Designing a minibinder for a Streptomyces endonuclease domain-containing protein

The target was an endonuclease domain-containing protein from Streptomyces.

Target sequence: MPHIPPPKSQCAHRKYGLTCVEYDRLRDDASASCQICGRSELDTQYGLVVDHDAKIGNWAVRGLLCNDCNAALPHGSSPDWAHSYLRNPWWKRELAARGIDDYKAIEEPPVGSRVLADGRLGFKRTRKGWEHTAAYFALPRSWEELNRRFGPHKIRVVS

Starting binder: MSETERRQKKNWEFAEKMSDALKKNPSLAADPEYKRMVDEIEAFDEEEFQEQLPEFERRLDAAAEEVAREAREAA

The predicted pose of the binder on its target:
């Protein structure tokens, strides 16, 4: 039995900010099936695809879809056949469980504040923006950019 | 203090340590070993990061010490 661990990038859900535990919860929520057409994961060639709302951010997961429904879903519109799926996305339910009704209403912490994103990435707010503690070559980020990458539920004010 | 709070405090302390090391020796940002460490931290989730944190601390200390030694010898 090989003892070499799998490469870190093999869990495709990580690019949407989901840990393996969170992804397992999403799968349970979806009953391991496409949340538009009901096709079981077992009836798909490549499994279910994580669907997200790119207008909101990388973290804004809507649900799990088969490849066909994912490919058919239009950008920027709400077709009747997907309406019930689109109106109650996973990310909205996750925020609601944390008492966050509107992700855009999260007030930016004042200059001097420090945040920990995703439990590991530190940022400090200066007059220039949010500076990454480990990567001074990186340009300071806006609060909007942090919220697009991590989401308000994954950013914790330290001080 | 809850376990979650202890972990987050420890994780922030390491983030601050990286920031302090960069301020002390800005050339650390160009160090190949430092850059590899940052890339790994960016790619990890929180649990992977927590599991590897002692190793990241050792790697940071080693890279910072090497850069500081080089700066003294160049002076």
């Amino acid at each position: 039995m090989p003892h070499i661990p799998p490469p870190k990038s093999q869990c495709a859900h990580r690019k949407y900010g989901l840990t393996c535990v969170e992804y397992d919860r999403l799968r349970d929520d979806a009953s391991a099936s496409c949340q538009i057409c009901g096709r079981s994961e077992l009836d798909t060639q490549y499994g279910l695809v994580v669907d997200h709302d790119a207008k909101i951010g990388n973290w804004a997961v809507r649900g799990l879809l088969c490849n066909d429904c994912n490919a058919a879903l239009p950008h920027g519109s709400s077709p009747d056949w997907a309406h019930s799926y689109l109106r109650n996305p996973w990310w909205k339910r996750e925020l609601a469980a944390r008492g966050i009704d509107d992700y855009k209403a999260i007030e930016e912490p004042p200059v001097g504040s420090r945040v920990l994103a995703d439990g590991r990435l530190g940022f400090k707010r200066t007059r220039k923006g949010w500076e990454h503690t480990a990567a001074y070559f990186a340009l300071p980020r806006s609060w909007e950019e942090l919220n697009r990458r991590f989401g308000p539920h994954k950013i914790r004010v330290v001080s | 203090m809850s376990e979650t709070e202890r972990r987050q405090k420890k994780n922030w302390e390491f983030a601050e340590k990286m920031s302090d090391a960069l301020k002390k020796n800005p050339s650390l940002a160009a160090d190949p070993e430092y850059k590899r460490m940052v890339d790994e931290i960016e790619a990890f989730d929180e649990e992977e990061f927590q599991e590897q944190l002692p190793e990241f601390e050792r790697r940071l200390d080693a890279a910072a010490e090497e850069v500081a030694r080089e700066a003294r010898e160049a002076a």

All structures and outcomes here are computed predictions, with no binding measurements behind them.

The first mutant, Y34D, was probably a much weaker binder than the starting design. Tyr34, in the binder's third helix, had hydrogen-bonded to the backbone of target Ala134. Aspartate is far shorter and charged, so it likely could not replace that bond, and the complex could not be modelled reliably. The starting design remained the incumbent, the best so far.

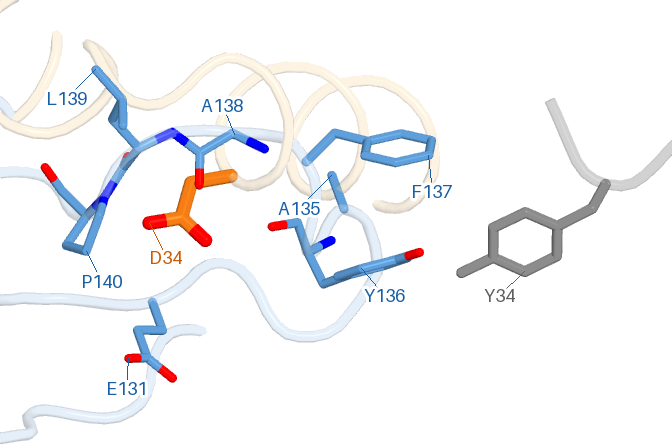
Y34D near target Ala135, Tyr136 and Phe137, with the old side chain gray, the new one orange and target residues blue. These views use one predicted model apiece and draw its polar contacts as dashes; some don't hold up in repeat predictions, and the text doesn't count them.

Computationally, the binder carrying I41W compared unfavorably with the incumbent. The tryptophan, in helix 3, kept isoleucine's backbone hydrogen bond to target Arg120 and added contacts with Leu121, His132 and Ala134. However, binder Ser19 lost its backbone bond to target Thr133, and binder Trp12 lost touch with target Lys124. The bulky ring may have gained its contacts by displacing helix 1.

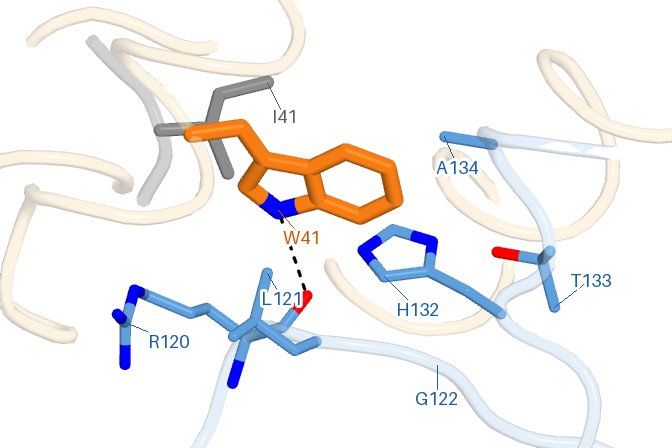
I41W with target Arg120, Leu121, His132 and Ala134.

With N11H, F44Q and F49Q together, interaction with the target was predicted to be strongly disfavored. Asn11, in binder helix 1, had hydrogen-bonded to the backbone of target Gly119. The binder's loop residue Phe44 had met target Lys8 and Arg120, and Phe49 in helix 4 had rested against Arg120. No dependable binding mode emerged, and the blame could not be assigned to any one swap.

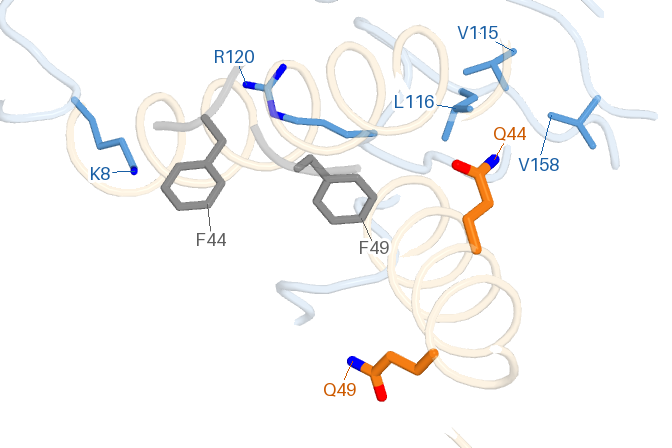
F44Q and F49Q with target Lys8, Leu116 and Arg120.

The thing to know about L22Y is that it weakened the predicted interaction. Leu22, in binder helix 1, had lain against target Ala134 and Tyr136. A longer, rigid ring with a polar tip may have fitted that nonpolar patch poorly, though the mutant's placement was too uncertain to tell.

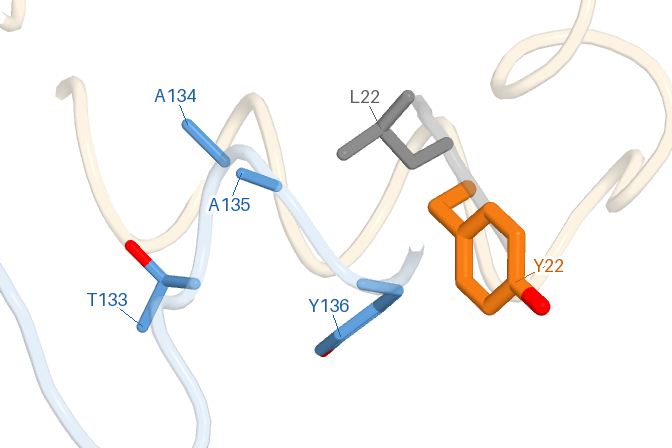
L22Y with target Ala134, Ala135 and Tyr136.

The binder was next altered by E48Y, and its modelled grip loosened greatly. Glu48, in helix 4, had sat against target Lys8. Tyrosine removed a negative charge beside that positive side chain, a plausible cause, but the model settled on no clear arrangement.

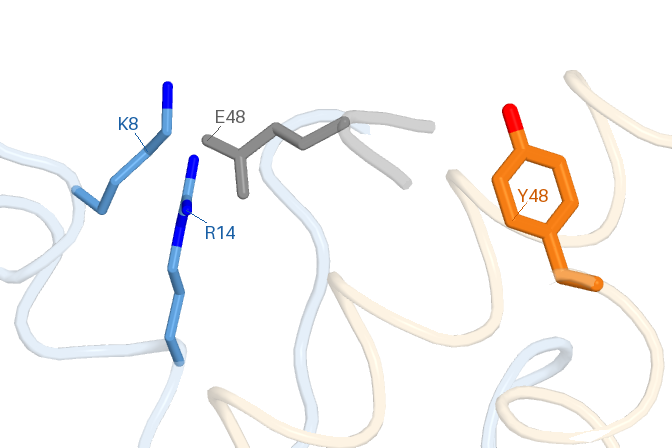
E48Y with target Lys8 and Arg14.

Versus the incumbent, the Q8A mutant was probably a much stronger binder. Gln8, in binder helix 1, had leaned on target Leu116, whereas alanine only grazed Leu116 and Arg156. These contacts did not explain so large a gain, though a small, helix-favoring residue may have let the helix seat more easily. This mutant became the incumbent.

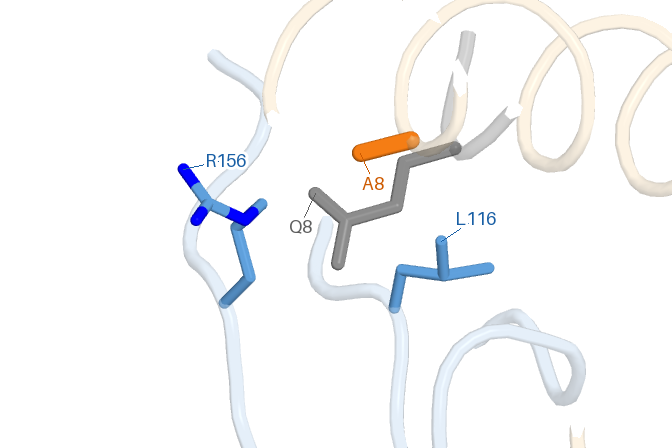
Q8A with target Leu116 and Arg156.

In the calculations, the binder carrying D45A bound far less favorably than the incumbent. Asp45, in the binder loop between helices 3 and 4, had touched target Thr19. Alanine left no trustworthy model of the complex. With target Arg14 nearby, the lost negative charge may have mattered as much as the lost contact.

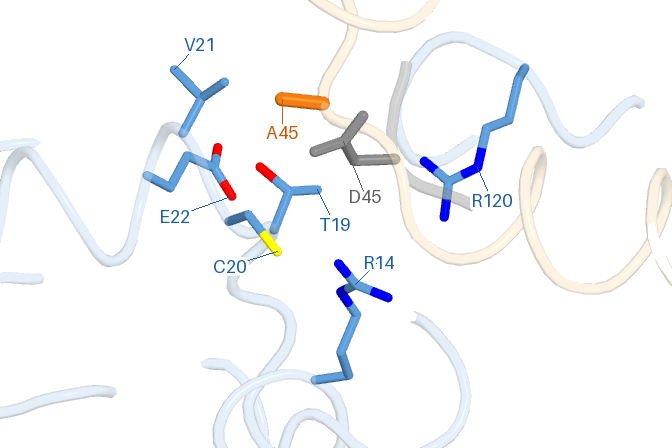
D45A with target Arg14, Thr19 and Cys20.

Under V38T, the predicted interaction was essentially unaffected. Val38, in binder helix 3, had rested on target Ala134. Threonine, similar in shape but more polar, only brushed it, while binder Ile41 gained side-chain contact with target Arg120. The site seemed to tolerate a hydroxyl at this size, but the swap was not carried forward.

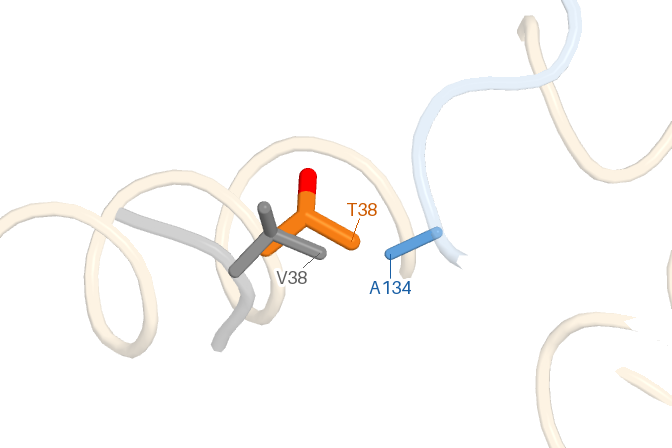
V38T with target Ala134.

Combining Y34A, V38K and A43V sharply weakened the computed interaction. All three lay in binder helix 3, where Tyr34 and Val38 had engaged target Ala134 and Ala43 had skimmed target Arg14. The mutant could not be placed with confidence. Losing the tyrosine's hydrogen bond would fit the Y34D result, but the three effects could not be separated.

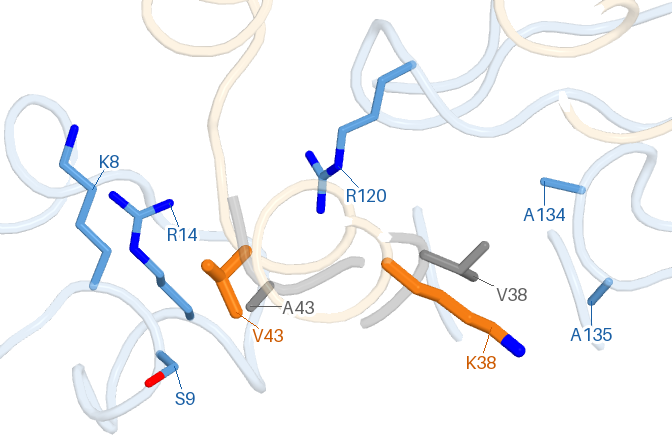
A43V and V38K with target Arg14, Arg120 and Ala134.

E48Y was then made again, now alongside Ala8, and the predicted grip became far looser. In this incumbent, binder Glu48 formed salt bridges with target Lys8 and Arg14. Neutral tyrosine could replace neither, and once more the modelled complex was unreliable.

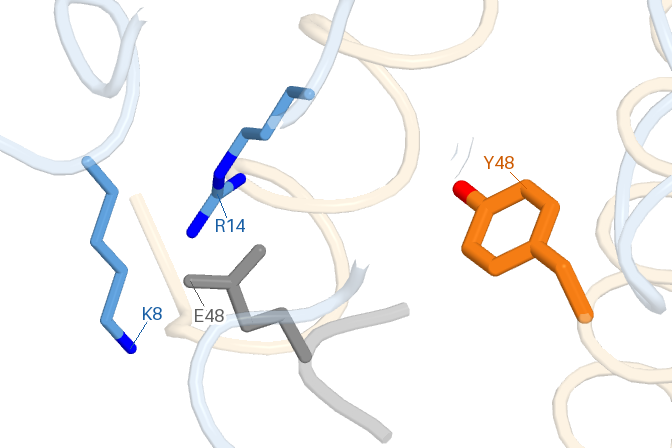
E48Y in the Ala8 binder, with target Lys8 and Arg14.

Against the incumbent, the F44G mutant was probably the stronger binder. By this stage, the binder's loop residue Phe44 held target Arg120 only through a backbone hydrogen bond. Glycine kept that bond, and binder Ile41 came to lie against Arg120. Shedding an idle ring and freeing the backbone may have helped the loop settle. The swap was kept, joining Q8A.

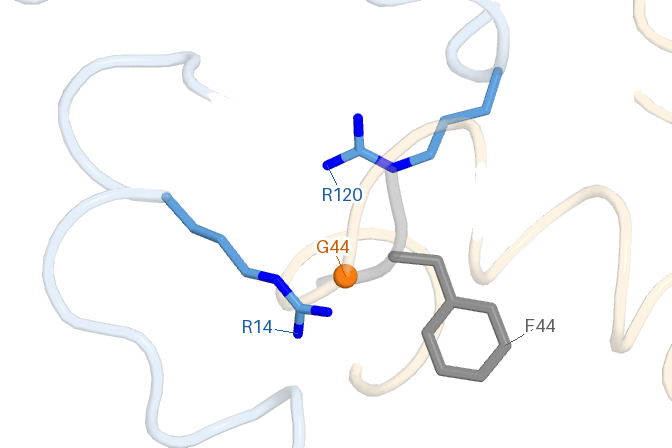
F44G with target Arg14 and Arg120.

Computationally, the binder carrying T4S, K24A and D45E compared favorably with the incumbent. Early in binder helix 1, Ser4 hydrogen-bonded to target Arg156, which threonine had scarcely reached. Position 24 made no lasting contact before or after. Glu45 preserved what Asp45 was by then doing: touching target Thr19, forming a salt bridge with Arg14 and hydrogen-bonding to the Cys20 backbone. The serine's bond was the visible gain, but no swap was tested alone. All three entered the incumbent.

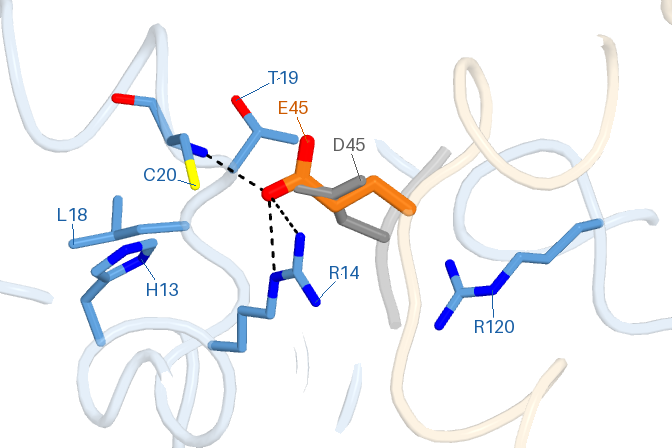
D45E with target Arg14, Thr19, Cys20 and Arg120.

With W12F, L22M and A29L, the interaction was expected to be heavily disfavored. Trp12, in binder helix 1, had spread across the target's strands. The smaller phenylalanine kept Arg114, Val115, Gly122 and Val158 and picked up Leu116, but lost Phe123, Lys124 and Thr133. Binder Met22 lost target Ala135, while Leu29 in helix 2 met target Phe137 as alanine had. The backbone bond from binder Ser19 to target Thr133 also vanished, although binder Glu48 regained its salt bridge to target Lys8. The smaller ring was a likely contributor, but its effect was not isolated.

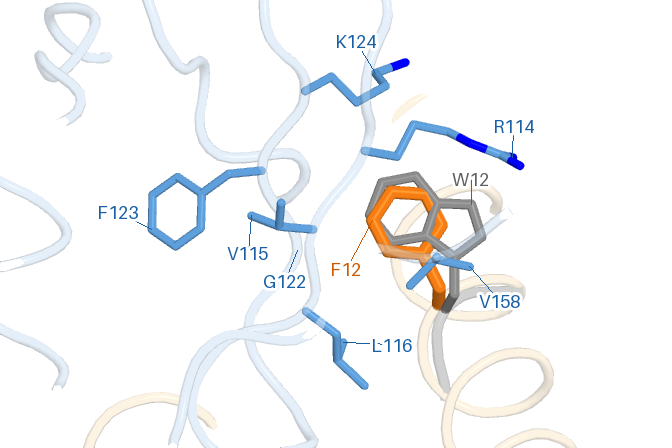
W12F with target Arg114, Val115, Gly122, Phe123 and Lys124.

As for E48H, it weakened the modelled interaction. Binder Glu48 had touched target Lys8 and paired with Arg14, whereas histidine held no persistent contact, and binder Ala15 no longer nestled against target Thr133. Together with both tyrosine mutants, this suggested that the basic patch called for an acidic partner.

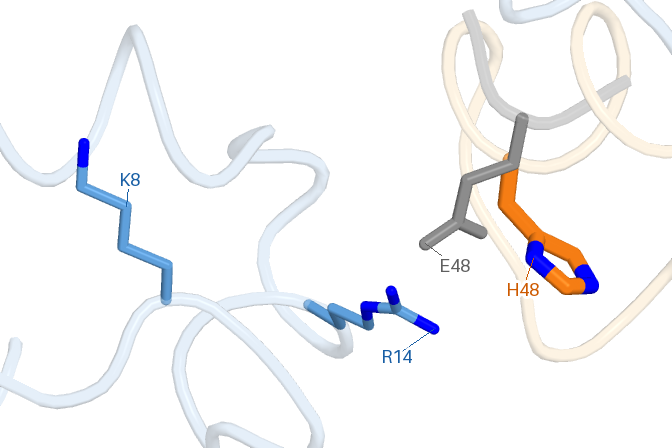
E48H with target Lys8 and Arg14.

The binder was altered by V38W, and its predicted hold loosened. From helix 3, tryptophan reached target His132 and Ala135 as well as valine's partner Ala134, but binder Ser19 lost its backbone bond to target Thr133. As with I41W, extra bulk seemed to disturb helix 1, which would also fit the tolerance of valine-sized threonine here.

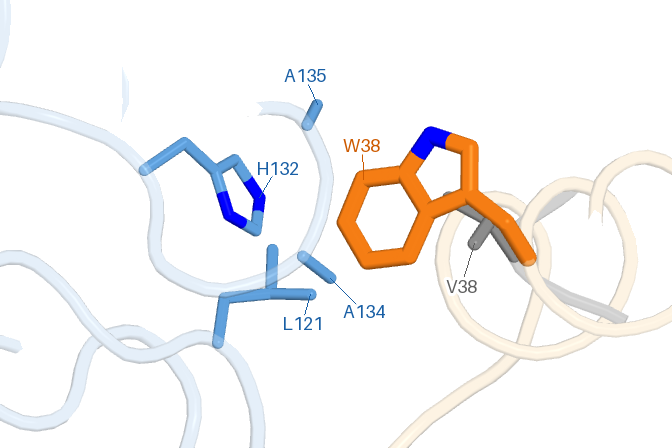
V38W with target His132, Ala134 and Ala135.

Versus the incumbent, the mutant with W12Y, K23V and E45Q was probably a far weaker binder. It replaced the broad ring of binder Trp12, shortened Lys23, which had only grazed target Tyr136, and neutralized the acid paired with target Arg14. No credible complex resulted. Earlier mutants made positions 12 and 45 the main suspects, without distinguishing between them.

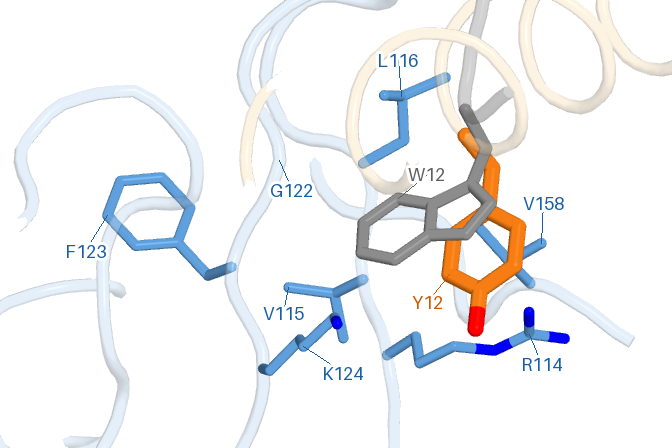
W12Y with target Arg114, Gly122, Phe123, Lys124 and Val158.

The best design overall carried T4S, Q8A, K24A, F44G and D45E. It was predicted to bind far better than the start, with a confidently modelled interface.

Final binder: MSESERRAKKNWEFAEKMSDALKANPSLAADPEYKRMVDEIEAGEEEEFQEQLPEFERRLDAAAEEVAREAREAA

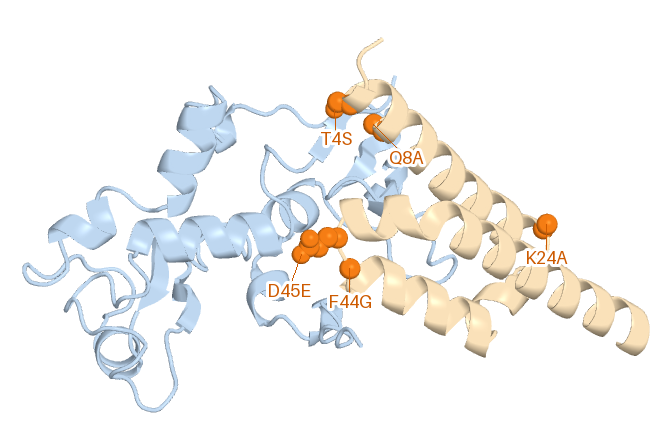
The final complex, with the target pale blue, the binder pale orange and side chains that differ from the start as orange spheres.

Against this target, the predictions favored a binder whose first helix laid Trp12 across the strands around target Gly122, with a small residue at position 8. Binder Asn11 bonded to the target's Gly119 backbone, and Ser4 to Arg156, though neither was tested alone. The target loop from Thr133 to Phe137 was best served by binder Ser19's backbone bond, Tyr34's hydrogen bond, leucine at 22 and a valine-sized residue at 38.

The target's basic residues favored acids at binder positions 45 and 48, facing Arg14 and Lys8, while the unchanged Glu42 paired with target Arg149. Target Arg120 was held largely by binder backbone, with glycine preferred to phenylalanine at 44. The predictions argued against neutralizing positions 45 or 48, shortening Tyr34, placing large rings at 22, 38 or 41 and, less certainly, shrinking Trp12. Added contacts did not pay off when the backbone bond to target Thr133 was lost with them.